The target is a DUF3224 domain-containing protein from Streptomyces.

Target sequence: MSDEVIGELRNTVNATRVVSVENDTVVLELSAAGTGQFLGQAVTDFGTHVSTRYLDGTESASAQIVITSESGQGQLVLVGSATGEVGAGGTVTFKGMVTARAPEGPFAELNGKALLGESVVDPDGIAVHHYRRY

Starting binder sequence: MSEKKKAKAASFAQQLRQLLAELREKYGDGDGDDDSVYLNSDQYRRLNRLLYSLIERFQREVLQ

Predicted structure:
């Protein structure tokens, strides 16, 4: 487990589909896009998240995120899941793991690796994500 | 959980369903085949304010 942050993304939810509501849960499908850095490369990102939100203030989420270097030289795909807890003011803190796919280019050292992820998401849909090597 | 807390939890679940029904009426297309409701960024922020308010009340009144 490494405490070095190797990727940081700041992204914003720009579209939402309410998938279902049952008893004590809401399932949302969210599209988000943003920018950041990964392995020292400036990047853009976009992805789809499926969030299940429980009345008890816990959440679970899955994500598929495409990260592209701004030079156009590299692509990194992250797929994973996390659990979240709602805190003061509707800020949600997530912890989880993603698997990385980057068969070539500047992100290739991450291909087939697991990364730890931590995210903070505000009620406006602005999120900051930090990734570390597992 | 006591029967009183279970009744409160059921009431909150009903409030959640009512929230979705209101969103569907206001922002849905009214077909009825699919319960999906599509929200833009402002509507998403509104949903979050309502949902997290409901969650906070649930935590206080049911979970303590």
């Amino acid at each position: 487990m490494s405490d070095e942050v190797i990727g940081e993304l700041r992204n914003t939810v720009n579209a939402t589909r309410v998938v279902s509501v049952e008893n004590d849960t809401v399932v949302l499908e969210l599209s988000a896009a943003g920018t950041g850095q990964f392995l020292g490369q400036a990047v853009t990102d976009f992805g789809t998240h499926v969030s299940t939100r429980y009345l008890d203030g816990t959440e679970s989420a899955s994500a598929q995120i495409v990260i592209t270097s701004e030079s156009g030289q590299g692509q990194l795909v992250l797929v994973g899941s996390a659990t979240g807890e709602v805190g003061a003011g509707g800020t949600v803190t997530f912890k989880g793991m993603v698997t990385a796919r980057a068969p070539e280019g500047p992100f290739a050292e991450l291909n087939g690796k697991a990364l730890l992820g931590e995210s903070v998401v505000d009620p406006d849909g602005i999120a900051v994500h930090h990734y570390r090597r597992y | 959980m006591s029967e009183k807390k279970k009744a409160k939890a059921a009431s909150f679940a009903q409030q959640l369903r009512q929230l979705l029904a209101e969103l569907r009426e206001k922002y849905g297309d009214g077909d009825g085949d699919d319960d999906s409701v599509y929200l833009n960024s402002d509507q998403y922020r509104r949903l979050n304010r309502l949902l997290y308010s409901l969650i906070e009340r649930f935590q206080r009144e049911v979970l303590q």

The structures and binding effects described here are a computational model's best estimates, and none has been measured.

The first mutant carries L20H, in the binder's first helix, where leucine rests on target V18 and V21. The swap is predicted to boost binding. Histidine keeps only V21, and a few contacts elsewhere disappear, so the contacts do not explain the gain. This mutant becomes the parent sequence, the best design so far and the basis for further swaps.

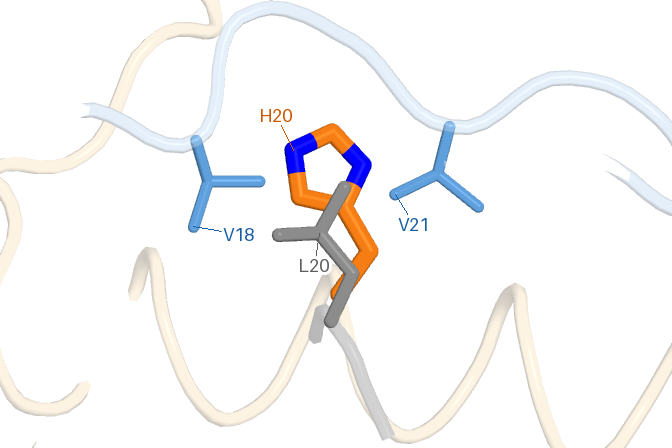
L20H beside target V18 and V21, with the old side chain in gray, the new one in orange and target residues in blue. Throughout, dashed lines are the polar contacts of just the one model drawn; the text follows the consensus of the predictions, so the two can differ.

In D35Q+L39K, the binder's loop residue D35 only grazes target V18 and V19, while its strand residue L39 forms a backbone hydrogen bond with target T16 and lies against T16 and V18. The pair is predicted to diminish binding sharply. No reliable bound arrangement emerges. A charge at a largely nonpolar contact is a plausible cause, though neither swap is tested alone.

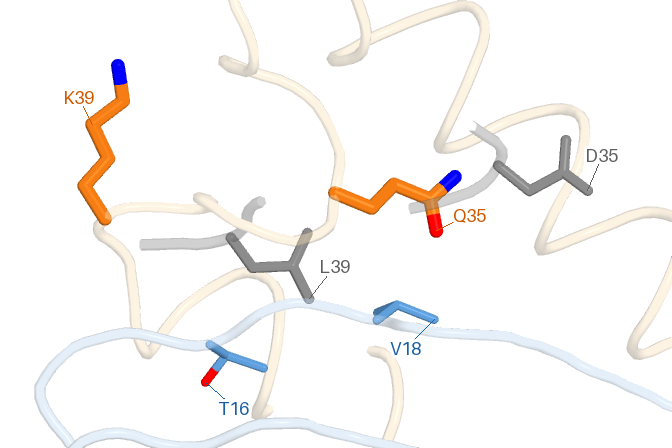
D35Q+L39K overlaid on the parent's pose, with target T16 and V18.

R17Q+Q59R alters both helices. Binder R17 hardly reaches target V21, and binder Q59 leans on target D56 and hydrogen-bonds to its backbone. Together the swaps are predicted to boost binding, and both enter the parent sequence. Q17 touches V21 and bonds to its backbone, R59 bonds to the backbones of target D56 and V86, and binder I55 gains target G57. The added hydrogen bonds may help, but the credit cannot be divided.

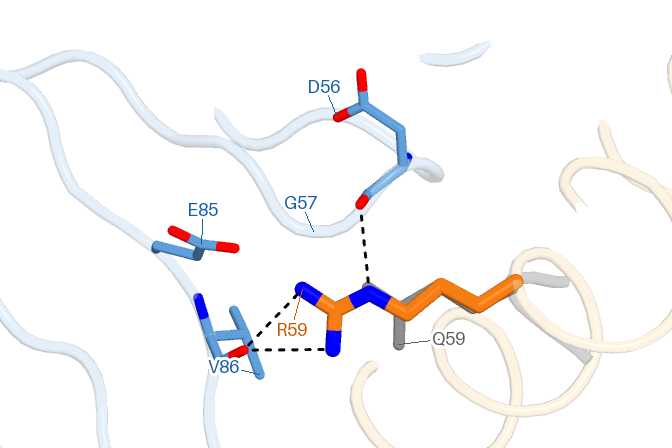
Q59R with target D56, G57, E85 and V86.

Y52N replaces a second-helix tyrosine that covers target V86, G89 and G90 and bonds to the G89 backbone. Predicted binding is essentially unchanged, and the parent sequence stays. Asparagine only skims target V86, G90 and P123, while binder Y44 picks up target G125. The ring seems dispensable here.

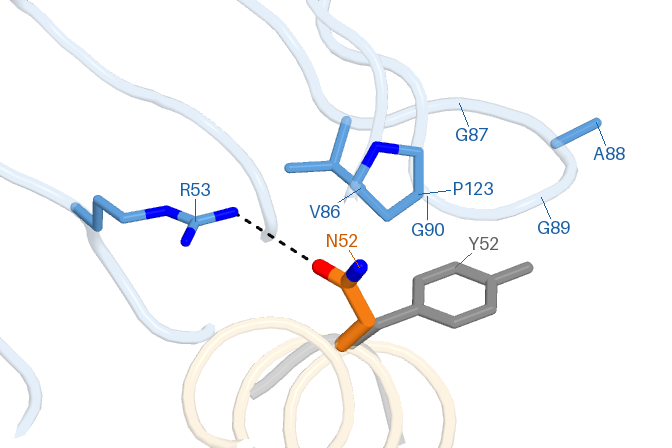
Y52N with target R53, V86, G89, G90 and P123.

Y44F+L47A also falls in the second helix, where Y44 sits on target V13, T16 and L30, and L47 brushes target V18 and L28. This mutant is predicted to diminish binding greatly. F44 loses V13, A47 makes no lasting contact, and binder L39 and N48 stop packing against target T16 and P123, respectively, although binder Y52 gains some contacts. The missing hydroxyl, the lost nonpolar bulk or both could be responsible.

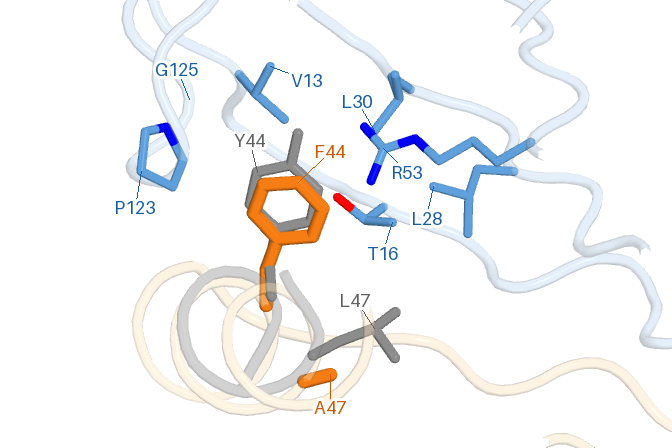
Y44F+L47A with target V13, T16, L28, L30 and R53.

L39M changes the strand leucine that spans target T16 and V18. The swap is predicted to diminish binding. Methionine keeps the backbone hydrogen bond but packs only against V18, suggesting that the flexible, unbranched chain fills this site less well.

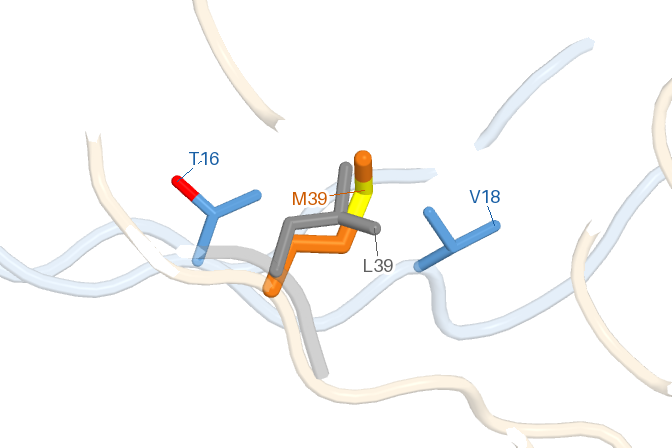
L39M with target T16 and V18.

L16V+R59F replaces a first-helix leucine nestled among target V21, D24, V26 and L55, and the arginine bonded to the target's D56 and V86 backbones. Binding is predicted to diminish steeply. The model finds no dependable placement for the binder. Valine is shorter and less suited to a helix, and phenylalanine cannot make the side-chain hydrogen bonds, so either could contribute.

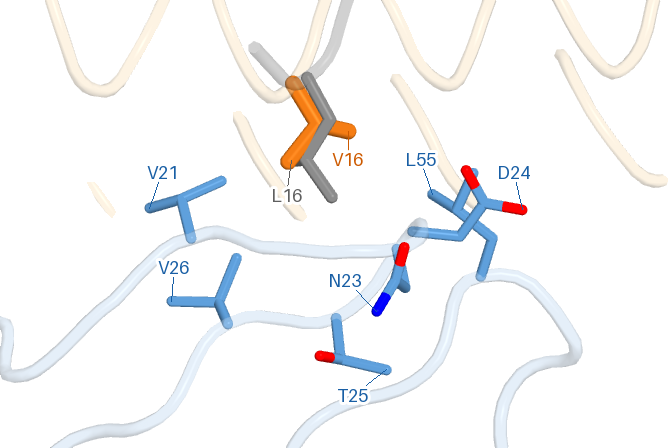
L16V with target V21, D24, V26 and L55.

L39V puts a smaller residue in place of the leucine lying across target T16 and V18. This is predicted to diminish binding. The backbone bond and the T16 contact survive, but V18 is lost. Methionine and valine each keep only one side of the site, so leucine's advantage is probably that it covers both.

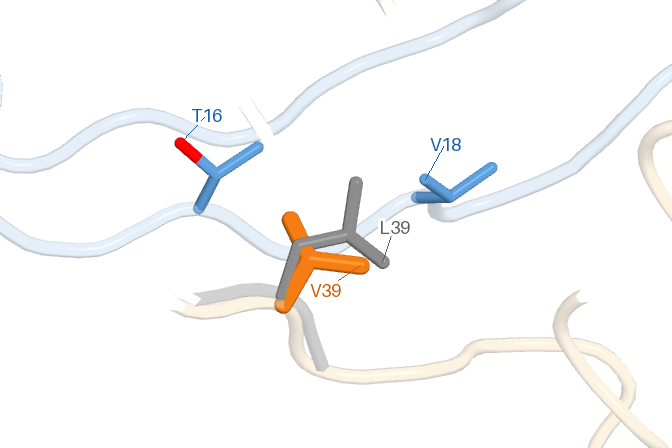
L39V with target T16 and V18.

L16F+Y44W enlarges binder L16, which meets target V21, D24, V26 and L55, and binder Y44, which meets target V13, T16 and L30. The combination is predicted to diminish binding severely. Both rings touch more of the target: F16 adds T25, and W44 adds D124, G125 and a hydrogen bond to T16. However, binder L39 and N48 lose their packing on target T16 and P123, so the extra bulk may disturb the surrounding fit.

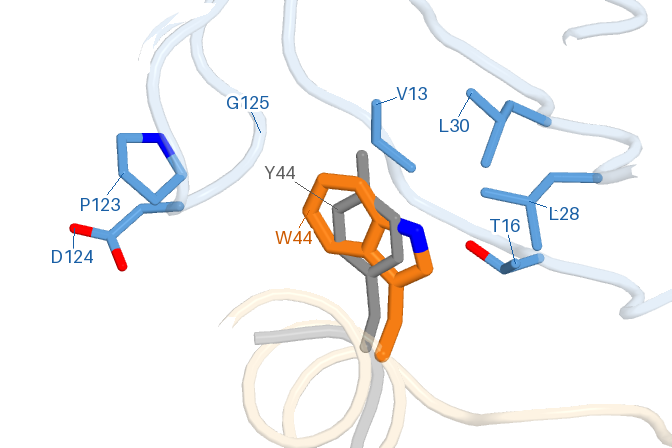
Y44W with target V13, T16, L30, D124 and G125.

L16R+L54W changes the same first-helix leucine, along with a second-helix leucine at the edge of target L55. The mutant is predicted to diminish binding heavily. R16 retains only L55, W54 finds no stable partner, and binder Q17 lets go of target V21. A charged group is probably a poor match for the valines around position 16, though the tryptophan may share the blame.

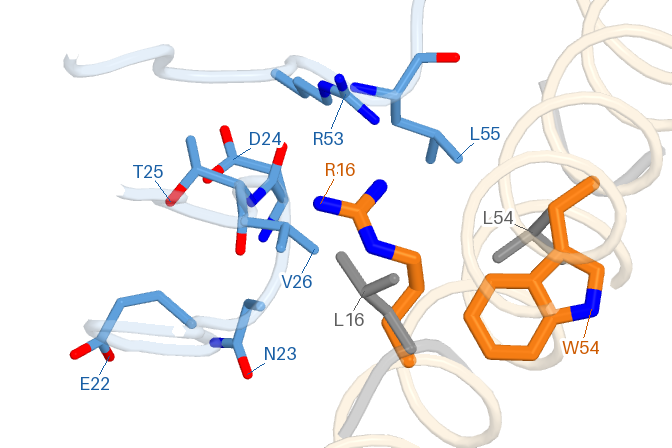
L16R+L54W with target D24, V26, R53 and L55.

In A13I+L47F, binder A13 touches target N23 and binder L47 lies just within reach of target V18 and L28. These swaps are predicted to boost binding, and both join the parent sequence. I13 extends to target D24, and F47 settles on L28. Binder Y52 trades target G89 for P123 and a hydrogen bond to R53, while binder Q17 stops packing on target V21. Larger nonpolar side chains plausibly fill spare room, although their separate effects are unknown.

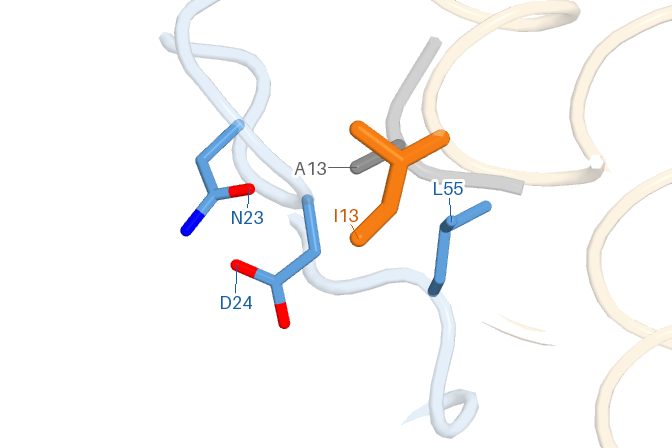
A13I with target N23, D24 and L55.

F12L+Y38D alters a first-helix residue that skims target L55 and a strand residue that lies against target R17. Little change in binding is predicted, and neither swap is kept. L12 remains marginal. D38 forms a salt bridge with target R17, perhaps offset by the loss of binder S36's hydrogen bond to that arginine and of some packing elsewhere.

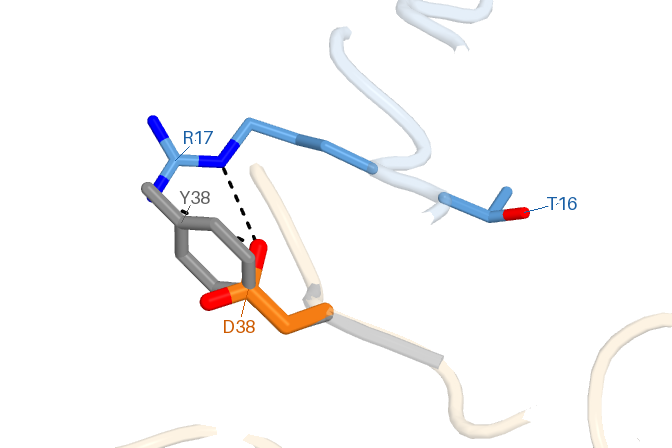
Y38D with target T16 and R17.

E22D shortens a first-helix side chain that has no consistent contact with the target. Predicted binding holds level, and the parent sequence is retained. Aspartate keeps the charge and likewise stays clear of the target, which probably explains the indifference.

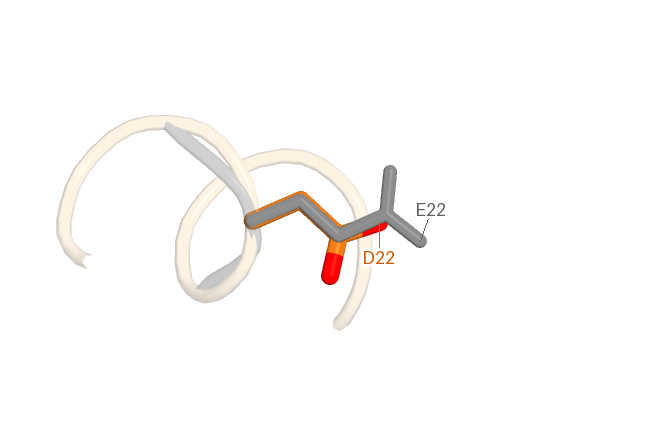
E22D, with no target residue near enough to show.

Q17R+D35E changes binder Q17, now bonded to the backbone of target N23, and binder D35, on the fringe of target V18 and V19. The pair is predicted to leave binding about where it was and is not adopted. The restored arginine makes no lasting contact and E35 stays peripheral, so the glutamine's hydrogen bond appears optional.

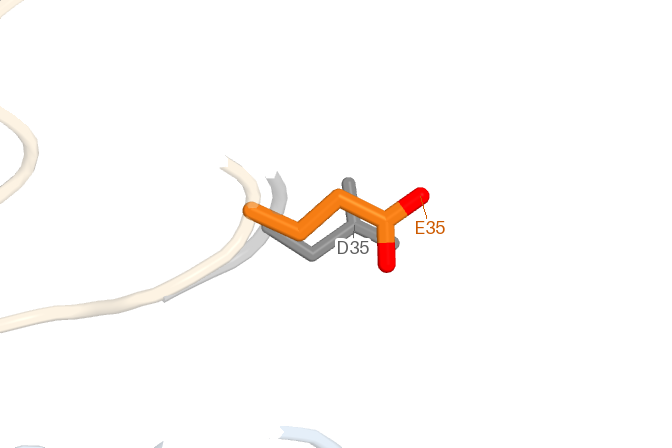
D35E, with no target residue close enough to draw.

Y38D is next tested alone, replacing the tyrosine that rests on target R17. Again no appreciable change in binding is predicted, and tyrosine stays. The salt bridge forms and binder S36 loses its bond to target R17, suggesting that one polar interaction simply replaces another.

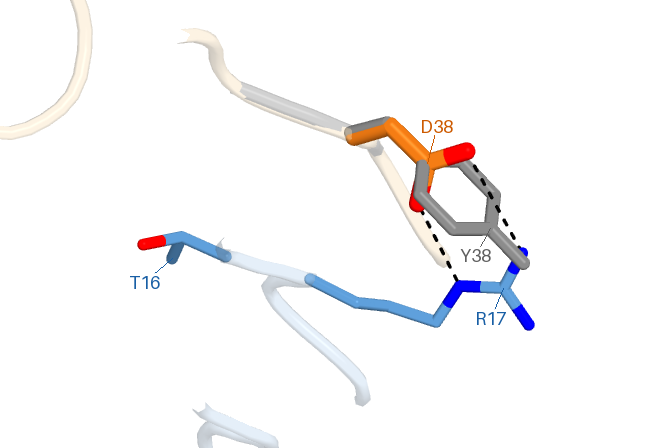
Y38D with target T16 and R17.

L16A+Y52N trims binder L16, set among target V21, D24, V26 and L55, and binder Y52, which now bonds to target R53 and covers V86, G90, V92 and P123. The mutant is predicted to diminish binding. Both new residues make only glancing contact, and despite some new packing elsewhere, binder Y44 loses its bond to target R53. The earlier tolerance of Y52N points toward L16A, but that test used a different parent sequence in which the tyrosine had different partners.

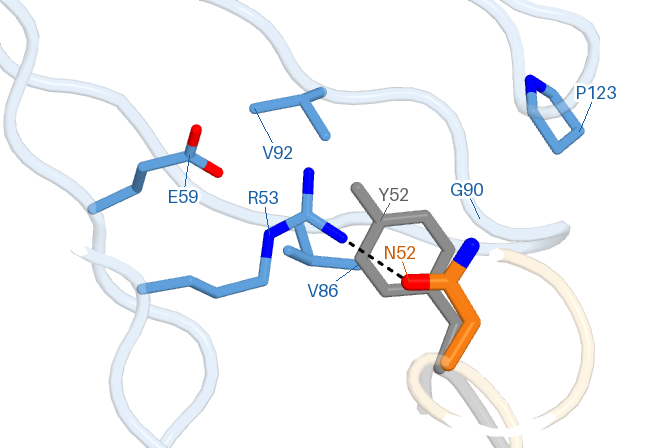
Y52N with target R53, V86, G90, V92 and P123.

D35R+R59Q reverses the charge of the loop residue near target V18 and V19, and replaces an arginine that now forms a salt bridge with target E85 and bonds to the V86 backbone. Binding is predicted to stay much the same, so the parent sequence stands. R35 has no regular partner, and Q59 returns to target D56, where its packing and hydrogen bond may compensate for the lost salt bridge.

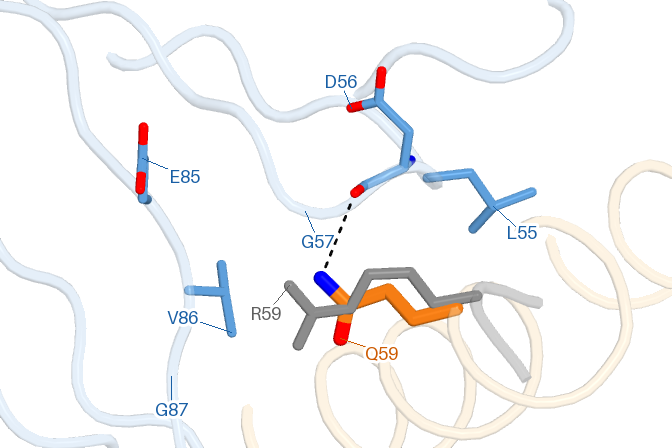
R59Q with target D56, E85 and V86.

The best design carries A13I+R17Q+L20H+L47F+Q59R. It has a confidently modelled interface and is predicted to boost binding greatly over the starting binder.

Final binder sequence: MSEKKKAKAASFIQQLQQLHAELREKYGDGDGDDDSVYLNSDQYRRFNRLLYSLIERFRREVLQ

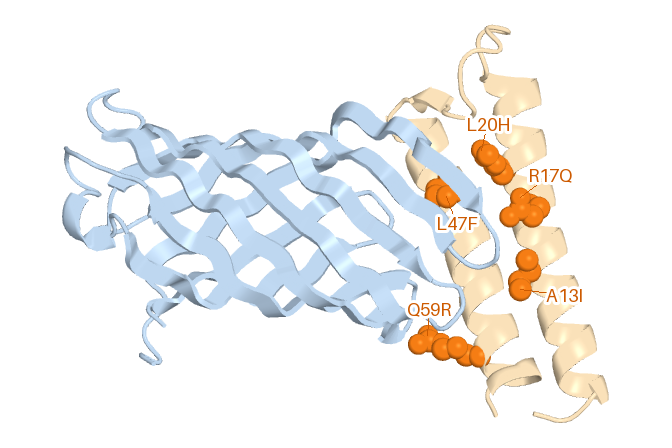
The final complex, with the target in pale blue, the binder in pale orange and side chains that differ from the start as orange spheres.

The predictions favor a binder that pairs a short strand with the target's, through backbone bonds from binder V37 and L39 to target V18 and T16, and lays two helices over the neighboring surface. Position 39 has the clearest preference, for a leucine that spans both target residues. Leucine is also favored at binder position 16, against target V21, V26 and L55, and tyrosine at 44, against target V13, T16 and L30 and bonded to R53, although these positions were only changed alongside others. Larger nonpolar residues at binder positions 13 and 47 are favored as a pair, reaching target D24 and L28, and histidine is preferred to leucine at 20 for reasons that remain unclear.

Binder N48, L51, I55 and F58 add contacts around target R53, L55, D56 and P123 but were never varied. Position 59 accepts arginine or glutamine, both able to hydrogen-bond to the target's backbone, and binder positions 12, 17, 22, 35 and 38 appear more forgiving, as does 52 in the one setting where it was changed alone. The predictions argue against replacing L39, against shrinking, enlarging or charging L16, and against altering Y44. They also caution that an extra contact or salt bridge need not improve binding when it costs the binder interactions nearby.